# Antibody mutations against a DUF2384 domain-containing protein from Xanthomonadaceae

Target, DUF2384 domain-containing protein: MSDRDDWDRFVAAIATEWVDNPTTRKILQLTSDKDLAMAIWACLRSQSLEWMQRAVPVLDGARPIDMLSSESAKDKLRWVLISNPWW

Starting antibody, heavy and light variable domains: VH: EVQLVESGGGLVKPGGSLKLSCAASGFTLGGYWSSWVRQTPEKRLEWVAMISFDGSEKYYPDSVKGRFTISRDNAKNTLYLQMSSLRSEDTAMYYCARLLKGPVFEYWGQGTLVTVSS VL: DIQMTQSPASQSASLGESVTITCLASQTIDSGLAWYQQKPGKSPQLLIYAANTLADGVPSRFSGSGSGTKFSFKISSLQAEDFVSYYCQQGYRSPLTFGGGTKLEIK

Backbone model:
């Protein structure tokens, strides 16, 4: 099963937990990608914005906010969100 | 409303086996990593198993490795813990939990009691 | 394994006071610490994660601080429902481990 199929199933599973609040609006603004914004909210909740600005070890010290510039960088971020329960 | 309900606890003799279930409602279990955590009679909390959202990865502490198996059936929105070779020190309240990244235990069920006694 | 040493094991306080509970990790866990509340006969409930982030719906009188090996959990303006048990937990590295707990009792 491809990584994209895994991502699509994950997003479908957590989509109903998306809510409209100041935090989720900011995640959506920063990502410009609804599926990615929903995934970040589902995994991190109130920590979402802090996590996006943190140097994350499983991303080799990159910040999630700096991983939004290409689909290749976003794919690494997507994989970290679904495959890894650590920061 | 997110809800987790454990069942299958009971009294079992040392060396025995037991399978716990955790029914999830109000959310889709397959979107989340999940875990079992137990609380001993002395009130100490111990993590006992963790499973990836699709069941492809499973993790255990050394104290239960080889004796306990976590599993999930996402079509039934249910998490399981198969316990075998049970010992008196496995006596505890067993909780299932939904994980956030950290990992941290975001939501917990009410627990099911396992008593291992001769 | 990362040992979490939680202190004190028990604490008395009066309504309206503030209390601080401490967890020490045997090695660095960066900010990978959570705090849980457990009322008698109930399961634990998440209060704080990532050392200082309040879980949804948790009152602002609860706070957490620290990083590395030393962490603090503070309750300001204690209310009657706060006199229950609290646990810290590290999620930095397997196996996941908890502190021994703190029982908060009304004076």
């Amino acid at each position: 099963m491809s990584d994209r199929d895994d991502w699509d199933r994950f997003v479908a599973a957590i989509a109903t937990e998306w809510v409209d609040n100041p935090t989720t609006r900011k995640i959506l603004q920063l990502t410009s990608d609804k599926d990615l914004a929903m995934a970040i909210w589902a995994c991190l909740r109130s920590q979402s914005l802090e996590w996006m600005q943190r140097a994350v070890p499983v991303l080799d010290g990159a910040r999630p906010i700096d991983m939004l510039s290409s689909e290749s960088a976003k794919d690494k971020l997507r994989w970290v969100l679904i495959s890894n329960p650590w920061w | 409303e997110v809800q987790l309900v454990e069942s299958g606890g009971g009294l079992v003799k040392p060396g025995g086996s037991l399978k716990l279930s955790c029914a999830a409602s109000g959310f889709t279990l397959g979107g989340y990593w999940s875990s079992w955590v137990r609380q001993t009679p002395e009130k100490r909390l111990e993590w006992v198993a963790m499973i990836s959202f699709d069941g492809s990865e499973k993790y255990y502490p050394d104290s239960v490795k080889g004796r306990f198996t976590i599993s999930r059936d996402n079509a039934k929105n249910t998490l399981y813990l198969q316990m075998s070779s049970l010992r008196s020190e496995d006596t505890a309240m067993y909780y299932c939990a939904r994980l956030l990244k950290g990992p941290v235990f975001e939501y917990w069920g009410q627990g099911t009691l396992v008593t291992v006694s001769s | 394994d990362i040992q979490m040493t939680q202190s004190p094991a028990s604490q008395s306080a009066s309504l309206g006071e503030s209390v601080t509970i401490t967890c020490l990790a045997s090695q660095t866990i960066d900010s990978g610490l959570a705090w849980y509340q457990q009322k008698p006969g109930k399961s634990p409930q998440l209060l704080i994660y990532a050392a200082n982030t309040l879980a949804d719906g948790v009152p602002s009188r609860f706070s957490g601080s620290g990083s590395g090996t030393k962490f603090s959990f503070k309750i300001s303006s204690l209310q009657a429902e706060d006199f229950v048990s609290y646990y810290c937990q590290q999620g930095y590295r397997s196996p996941l481990t908890f502190g021994g707990g703190t029982k908060l009792e009304i004076k």

The structures and binding effects described here were all computed; none was measured in a laboratory. Residues are numbered sequentially along each chain.

The target's site combined helical residues, including Asp6, Ala13, Ile14, Glu17, Cys43, Leu44 and Gln47, with loop residues Arg45, Ser46, Asn84, Pro85, Trp86 and Trp87. It was therefore largely greasy, with a few charges and exposed backbone groups.

In the starting model, heavy CDR-H3 crossed the centre of this site. Heavy Arg98 formed a salt bridge with target Glu17, and heavy Glu106 formed one with target Arg45. Heavy CDR-H1 covered Ala13, Ile14 and Glu17, while light Tyr49 and Thr53 held the Leu44 to Gln47 stretch. Each mutant below is compared with the template, meaning the best design up to that point.

## Heavy p.Leu100Met

Heavy Leu100 sits in CDR-H3, where it packed against target Cys43 and Arg45. The mutation swapped its branched greasy side chain for a longer, unbranched one.

The mutant was predicted to bind much worse, so the template stayed as it was. The model gave no reliable placement for the mutant, so its contacts cannot explain the result.

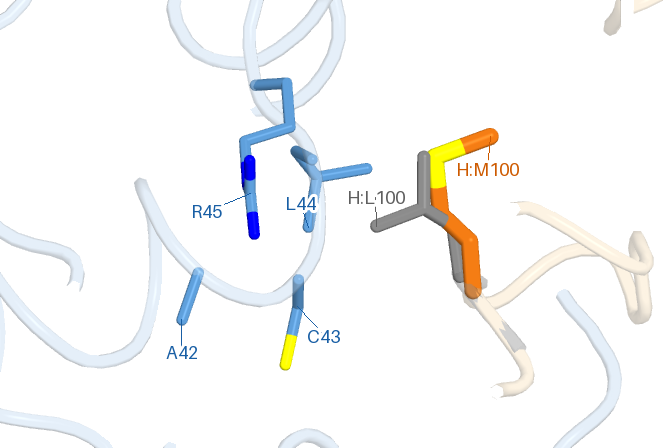
Close-up of heavy p.Leu100Met, with the old side chain in gray, the new one in orange and target residues Ala42, Cys43, Leu44 and Arg45 in blue. Throughout, dashed lines are the polar contacts of just the one model drawn; the text counts only contacts that most of the models share.

## Heavy p.Gly102Ile

Two positions along CDR-H3, heavy Gly102 had no side chain to offer, but its backbone hydrogen-bonded to the backbone of target Pro85. Isoleucine added a bulky, branched group there.

This mutation was predicted to be severely damaging, and Gly102 was kept. Again the mutant's pose was too uncertain to read contacts from. Crowding by the added bulk is a possible reason, but an unproven one.

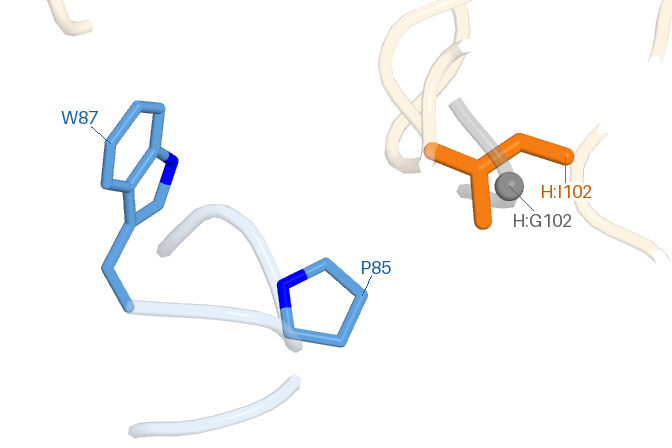
Close-up of heavy p.Gly102Ile with target residues Pro85 and Trp87.

## Heavy p.Pro103Tyr

Heavy Pro103, next in the loop, packed on target Pro85 and Trp86. Tyrosine brought a larger aromatic ring and a hydroxyl group to the same spot.

Much worse binding was predicted for the mutant, and the template did not change. With no dependable model of the complex, it is unclear whether tyrosine lost the proline's contacts or upset the loop around them.

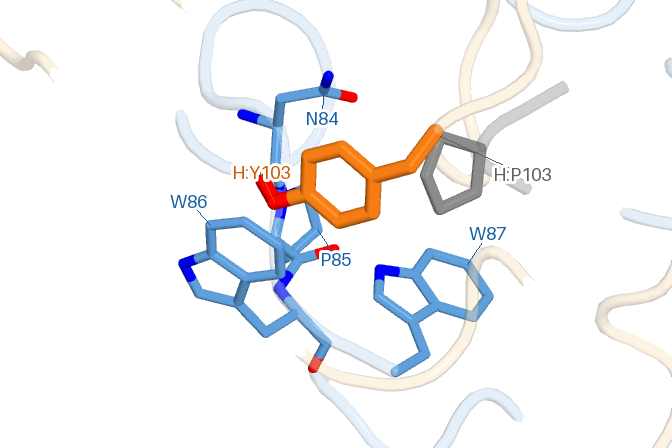
Close-up of heavy p.Pro103Tyr with target residues Asn84, Pro85, Trp86 and Trp87.

## Heavy p.Tyr32Phe

Heavy Tyr32 in CDR-H1 packed on target Ile14 and hydrogen-bonded to target Glu17. Phenylalanine kept the ring but removed the hydroxyl, and with it that hydrogen bond.

The mutant was predicted to bind better and became the new template. Phe32 packed on both Ile14 and Glu17. Elsewhere, heavy Trp33 gained packing on Asn84, and heavy Phe53 gained packing on Phe10. A likely reason is that the ring's greasy contacts mattered more here than the lost hydrogen bond.

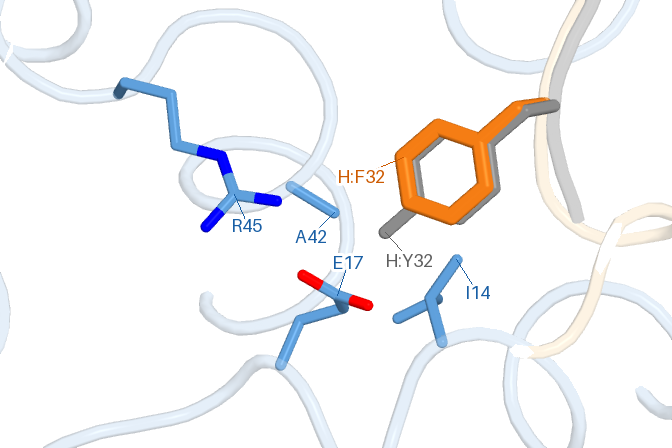
Close-up of heavy p.Tyr32Phe with target residues Ile14, Glu17, Ala42 and Arg45.

## Heavy p.Leu100Met, with Phe32 in the template

The methionine mutation was tested again in the new template, where heavy Leu100 packed on target Arg45 but no longer on Cys43.

It was again predicted to be severely damaging, so leucine stayed. This time the pose was readable, and Met100 still packed on Arg45. The losses lay nearby: heavy Lys101 gave up its packing on Val80 and its hydrogen bond to the backbone of Trp86, and heavy Trp33 lost Asn84. Methionine's different shape may have disturbed its neighbors, although some new contacts also formed.

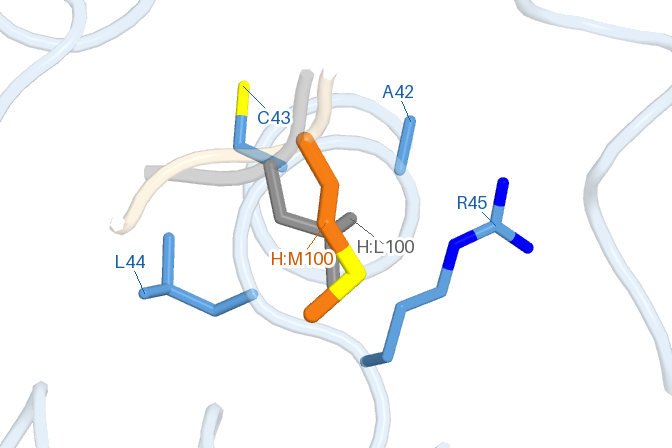
Close-up of heavy p.Leu100Met in the Phe32 template, with target residues Ala42, Cys43, Leu44 and Arg45.

## Heavy p.Lys101Val

Heavy Lys101 was the busiest residue in CDR-H3. Its backbone paired with that of target Cys43, its side chain hydrogen-bonded to the backbone of Val80, Asn84 and Trp86, and it packed on Cys43, Leu44, Val80 and Leu81. Valine is greasy, but much shorter.

The mutant was predicted to bind worse, and the template was retained. Val101 packed only on Leu44 and Trp87, and all the hydrogen bonds made by Lys101 were gone. The short side chain probably could not reach enough of the site to make up for them.

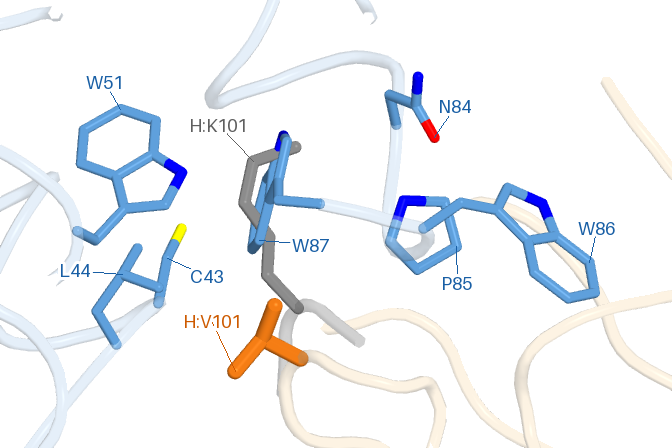
Close-up of heavy p.Lys101Val with target residues Cys43, Leu44, Trp51, Asn84, Pro85, Trp86 and Trp87.

## Light p.Tyr49Glu

Light Tyr49 is a framework residue beside CDR-L2. Its side chain hydrogen-bonded to the backbone of target Leu44, Ser46 and Gln47, and it packed on Gln47. Glutamate replaced the aromatic ring with a smaller, negatively charged group.

A worse binder was predicted, so Tyr49 remained. Glu49 kept its packing on Gln47 and formed a hydrogen bond with that residue, but the three bonds to the target backbone disappeared. Light Thr53 also lost its hydrogen bond to Gln47. Losing this polar network is the likeliest explanation.

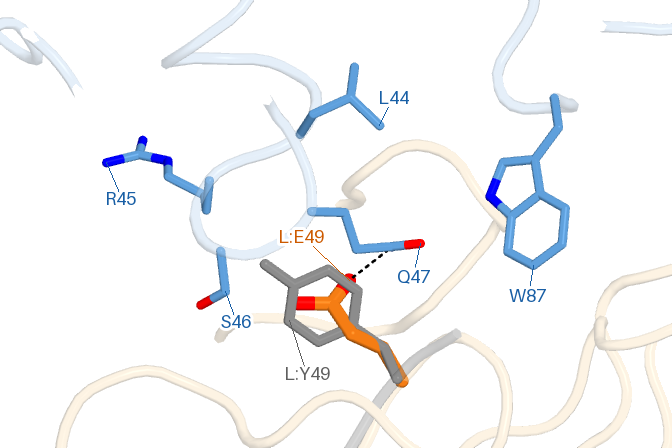
Close-up of light p.Tyr49Glu with target residues Leu44, Arg45, Ser46, Gln47 and Trp87.

## Heavy p.Leu100Phe

Here heavy Leu100, packed on target Arg45, was replaced by a larger, flat aromatic residue.

The mutation was predicted to be highly damaging, and the template kept its leucine. Yet Phe100 touched more of the target than leucine had, packing on Cys43, Leu44 and Arg45. Meanwhile, heavy Lys101 lost its contact with Val80 and its hydrogen bond to the Trp86 backbone, as it had beside Met100. The extra size may have come at the neighbor's expense.

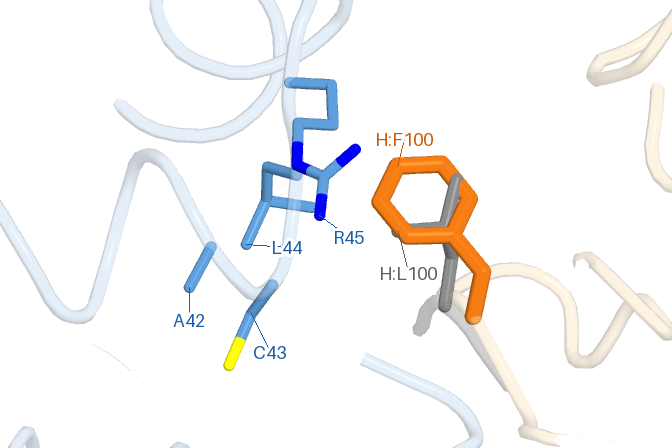
Close-up of heavy p.Leu100Phe with target residues Ala42, Cys43, Leu44 and Arg45.

## Heavy p.Gly102Phe

Heavy Gly102 still contributed only its backbone hydrogen bond to target Pro85. Phenylalanine placed a large aromatic side chain near Trp87.

The mutant was predicted to bind worse than the template and was not carried forward. The backbone bond survived, and Phe102 packed on Leu44, Gln47 and Trp87. Heavy Lys101, however, lost its hydrogen bond to the Trp86 backbone. The new ring probably added contact at the cost of crowding the loop.

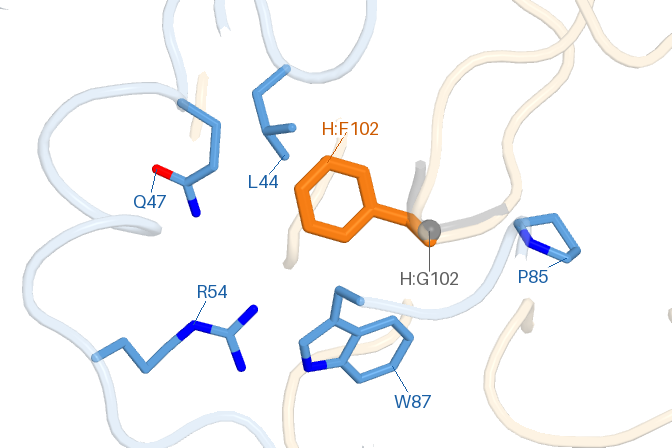
Close-up of heavy p.Gly102Phe with target residues Leu44, Gln47, Arg54, Pro85 and Trp87.

## Heavy p.Phe32Ile

Heavy Phe32, now part of the template, packed on target Ile14 and Glu17. Isoleucine was still greasy, but smaller and not aromatic.

It was predicted to bind worse, leaving Phe32 in place. Ile32 held on to Ile14 but lost Glu17, and heavy Phe53 exchanged Phe10 for Asp6. The smaller side chain likely covered too little of this patch.

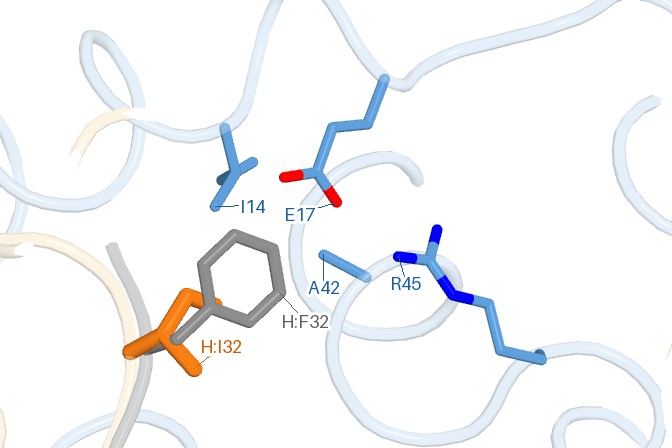
Close-up of heavy p.Phe32Ile with target residues Ile14, Glu17, Ala42 and Arg45.

## Heavy p.Gly102Arg

This mutation gave heavy Gly102, bonded through its backbone to target Pro85, a long, positively charged side chain.

The prediction was much worse binding, and glycine was kept. Arg102 packed on Trp87 and preserved the backbone bond, but it also came close to target Arg54, another positive charge. Repulsion between the two is a plausible contributor.

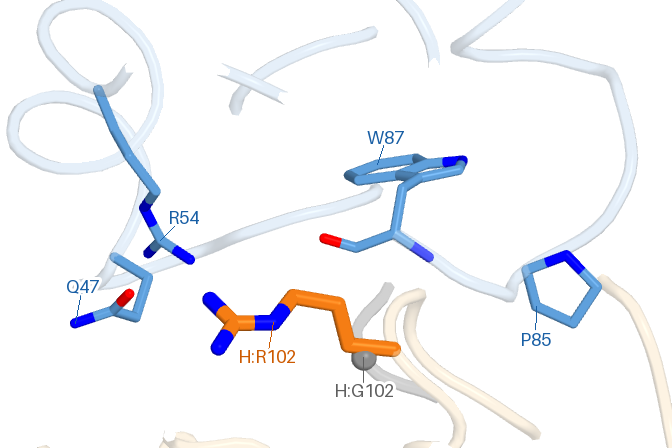
Close-up of heavy p.Gly102Arg with target residues Gln47, Arg54, Pro85 and Trp87.

## Light p.Thr53Pro

In CDR-L2, light Thr53 packed on target Ser46 and hydrogen-bonded to Gln47. Proline has no hydroxyl and is more rigid.

The mutant was predicted to bind much worse, and the template stood. Pro53 made no lasting contact with the target, light Tyr49 lost its packing on Gln47, and heavy Lys101 lost two contacts. Loss of the threonine hydroxyl probably weakened this edge of the interface.

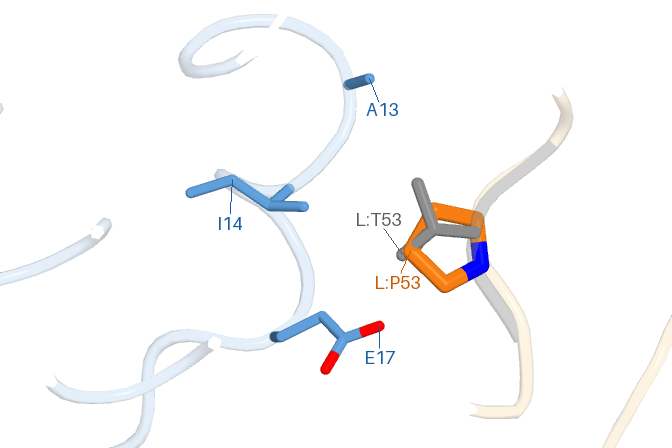
Close-up of light p.Thr53Pro, with the old binder laid onto the new pose and target residues Ala13, Ile14 and Glu17 shown.

## Heavy p.Leu100His

Histidine put a polar ring where heavy Leu100 had packed on target Arg45.

The change was predicted to be strongly damaging, so Leu100 stayed. No trustworthy pose came out of the model, and the contacts therefore offer no explanation. Histidine's greater polarity may simply have suited this spot poorly.

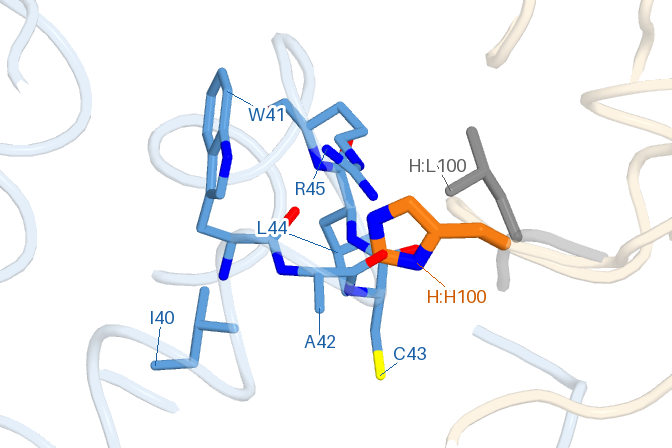
Close-up of heavy p.Leu100His, with the mutant laid onto the earlier design's pose and target residues Ile40, Trp41, Ala42, Cys43, Leu44 and Arg45 shown.

## Heavy p.Lys101Met

Heavy Lys101 still had its backbone bond to target Cys43, its side-chain bonds to the backbone of Val80, Asn84 and Trp86, and its packing on Cys43, Leu44, Val80 and Leu81. Methionine is also long and flexible, but uncharged.

This mutation was predicted to be advantageous, and Met101 entered the template beside Phe32. The side-chain hydrogen bonds were lost, but the backbone bond to Cys43 remained. Met101 packed on Cys43, Leu44, Trp51, Leu81, Trp86 and Trp87, and light Asp56 gained a hydrogen bond to Ser46. A long greasy side chain probably matched this tryptophan-rich surface better than a charged one.

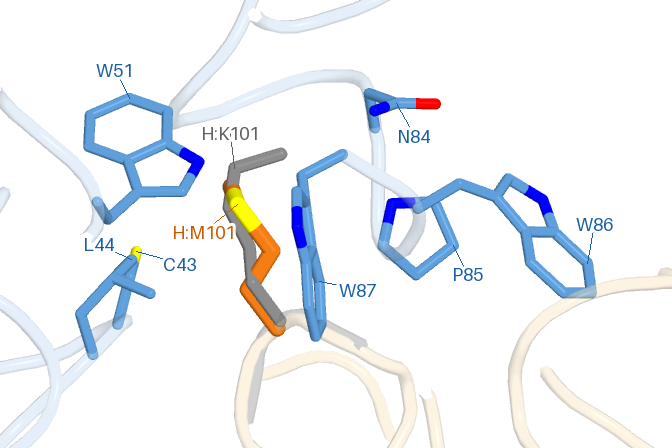
Close-up of heavy p.Lys101Met with target residues Cys43, Leu44, Trp51, Asn84, Pro85, Trp86 and Trp87.

## Heavy p.Thr28Pro

Heavy Thr28, near the start of CDR-H1, packed on target Ala13. Proline removed its hydroxyl and stiffened the backbone.

Worse binding was predicted, and threonine was retained. Pro28 still packed on Ala13. The only listed loss was the distant hydrogen bond from light Asp56 to Ser46, so the contacts do not really account for the result.

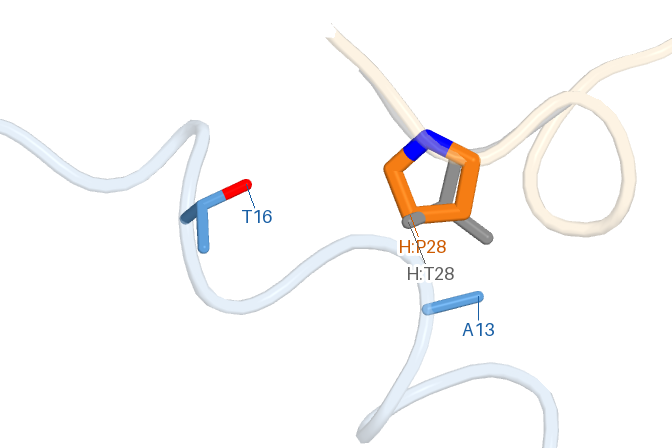
Close-up of heavy p.Thr28Pro with target residues Ala13 and Thr16.

## Heavy p.Met101Pro

Heavy Met101 now packed on six target residues, from Cys43 to Trp87, and its backbone bonded to that of Cys43. Proline was shorter and more rigid.

The mutant was predicted to bind far worse, so methionine stayed. Pro101 packed only on Cys43 and Trp87, and the backbone bond was gone. Its small, stiff ring was probably a poor substitute for methionine's reach.

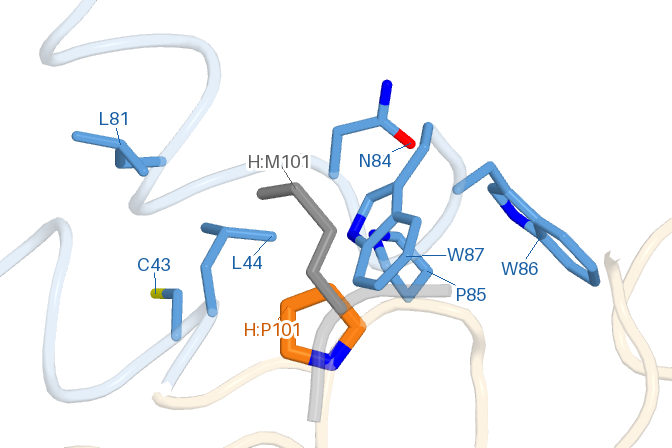
Close-up of heavy p.Met101Pro with target residues Cys43, Leu44, Leu81, Asn84, Pro85, Trp86 and Trp87.

## Heavy p.Phe27Pro

Heavy Phe27 lay at the rim, making only marginal contact with target Glu17. Proline took away its aromatic ring.

Despite that peripheral position, the mutation was predicted to be severely damaging, and Phe27 was kept. Pro27 actually packed on Glu17, while heavy Phe32 gained Ala42 and heavy Phe53 lost Phe10. Direct contacts do not explain so large an effect; a disturbed CDR-H1 is one possibility.

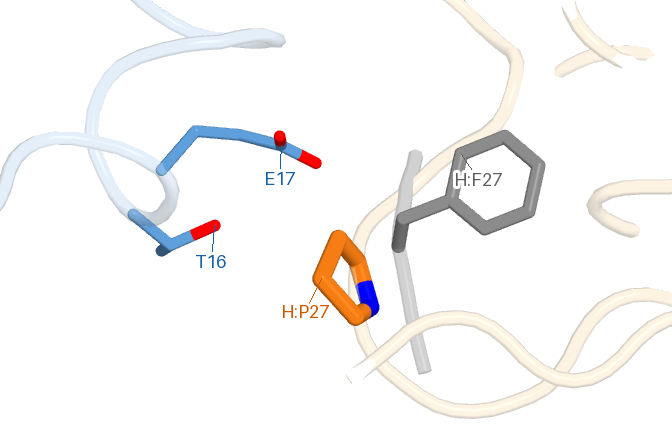
Close-up of heavy p.Phe27Pro with target residues Thr16 and Glu17.

## Heavy p.Phe32Leu

Leucine replaced heavy Phe32, which packed on target Ile14 and Glu17, with a greasy but non-aromatic side chain.

It was predicted to bind worse, and the template remained unchanged. Leu32 kept Ile14 and lost Glu17, just as Ile32 had, and light Asp56 lost its bond to Ser46. The broader aromatic ring again seemed the better fit.

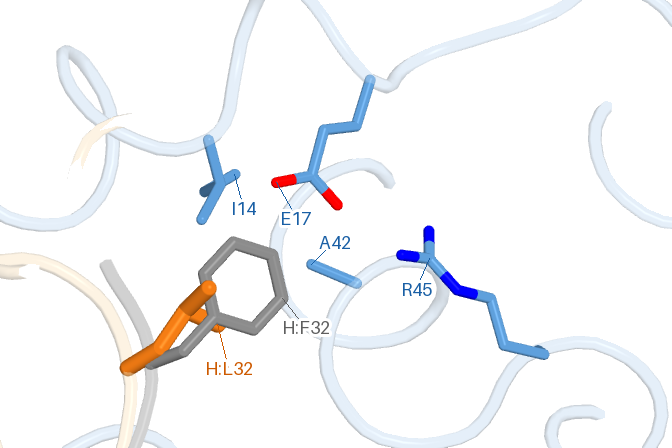
Close-up of heavy p.Phe32Leu with target residues Ile14, Glu17, Ala42 and Arg45.

## The final design and what this target wants

The best design carried two mutations, heavy p.Tyr32Phe and heavy p.Lys101Met, and was predicted to bind far better than the starting antibody.

Final antibody, heavy and light variable domains: VH: EVQLVESGGGLVKPGGSLKLSCAASGFTLGGFWSSWVRQTPEKRLEWVAMISFDGSEKYYPDSVKGRFTISRDNAKNTLYLQMSSLRSEDTAMYYCARLLMGPVFEYWGQGTLVTVSS VL: DIQMTQSPASQSASLGESVTITCLASQTIDSGLAWYQQKPGKSPQLLIYAANTLADGVPSRFSGSGSGTKFSFKISSLQAEDFVSYYCQQGYRSPLTFGGGTKLEIK

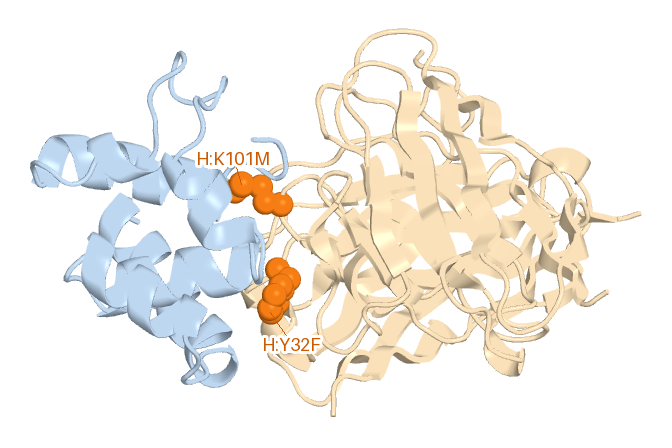
The whole final complex, with the target in pale blue, the binder in pale orange and the side chains that differ from the start as orange spheres.

The predictions favored a greasy centre framed by well-placed polar contacts. Heavy position 101 wanted a long, flexible, uncharged side chain that could spread over Cys43, Leu44 and the target's tryptophans; valine and proline covered less. Heavy position 32 favored a plain aromatic ring against Ile14 and Glu17, ahead of tyrosine, isoleucine and leucine.

Heavy position 100 was best left as leucine, since methionine, phenylalanine and histidine were all predicted to be much worse. Glycine was preferred at heavy 102, where every side chain tried was damaging, even when the backbone bond to Pro85 survived. Proline at heavy 103 also looked worth keeping, though only tyrosine was tested against it.

On the light chain, the predictions favored Tyr49 and Thr53, whose polar groups engaged the Leu44 to Gln47 stretch. New prolines in CDR-H1, at heavy 101 or at light 53 are best avoided, as is positive charge near Arg54. More contacts alone were a poor guide: Phe100 and Phe102 both gained packing and were still predicted to bind worse.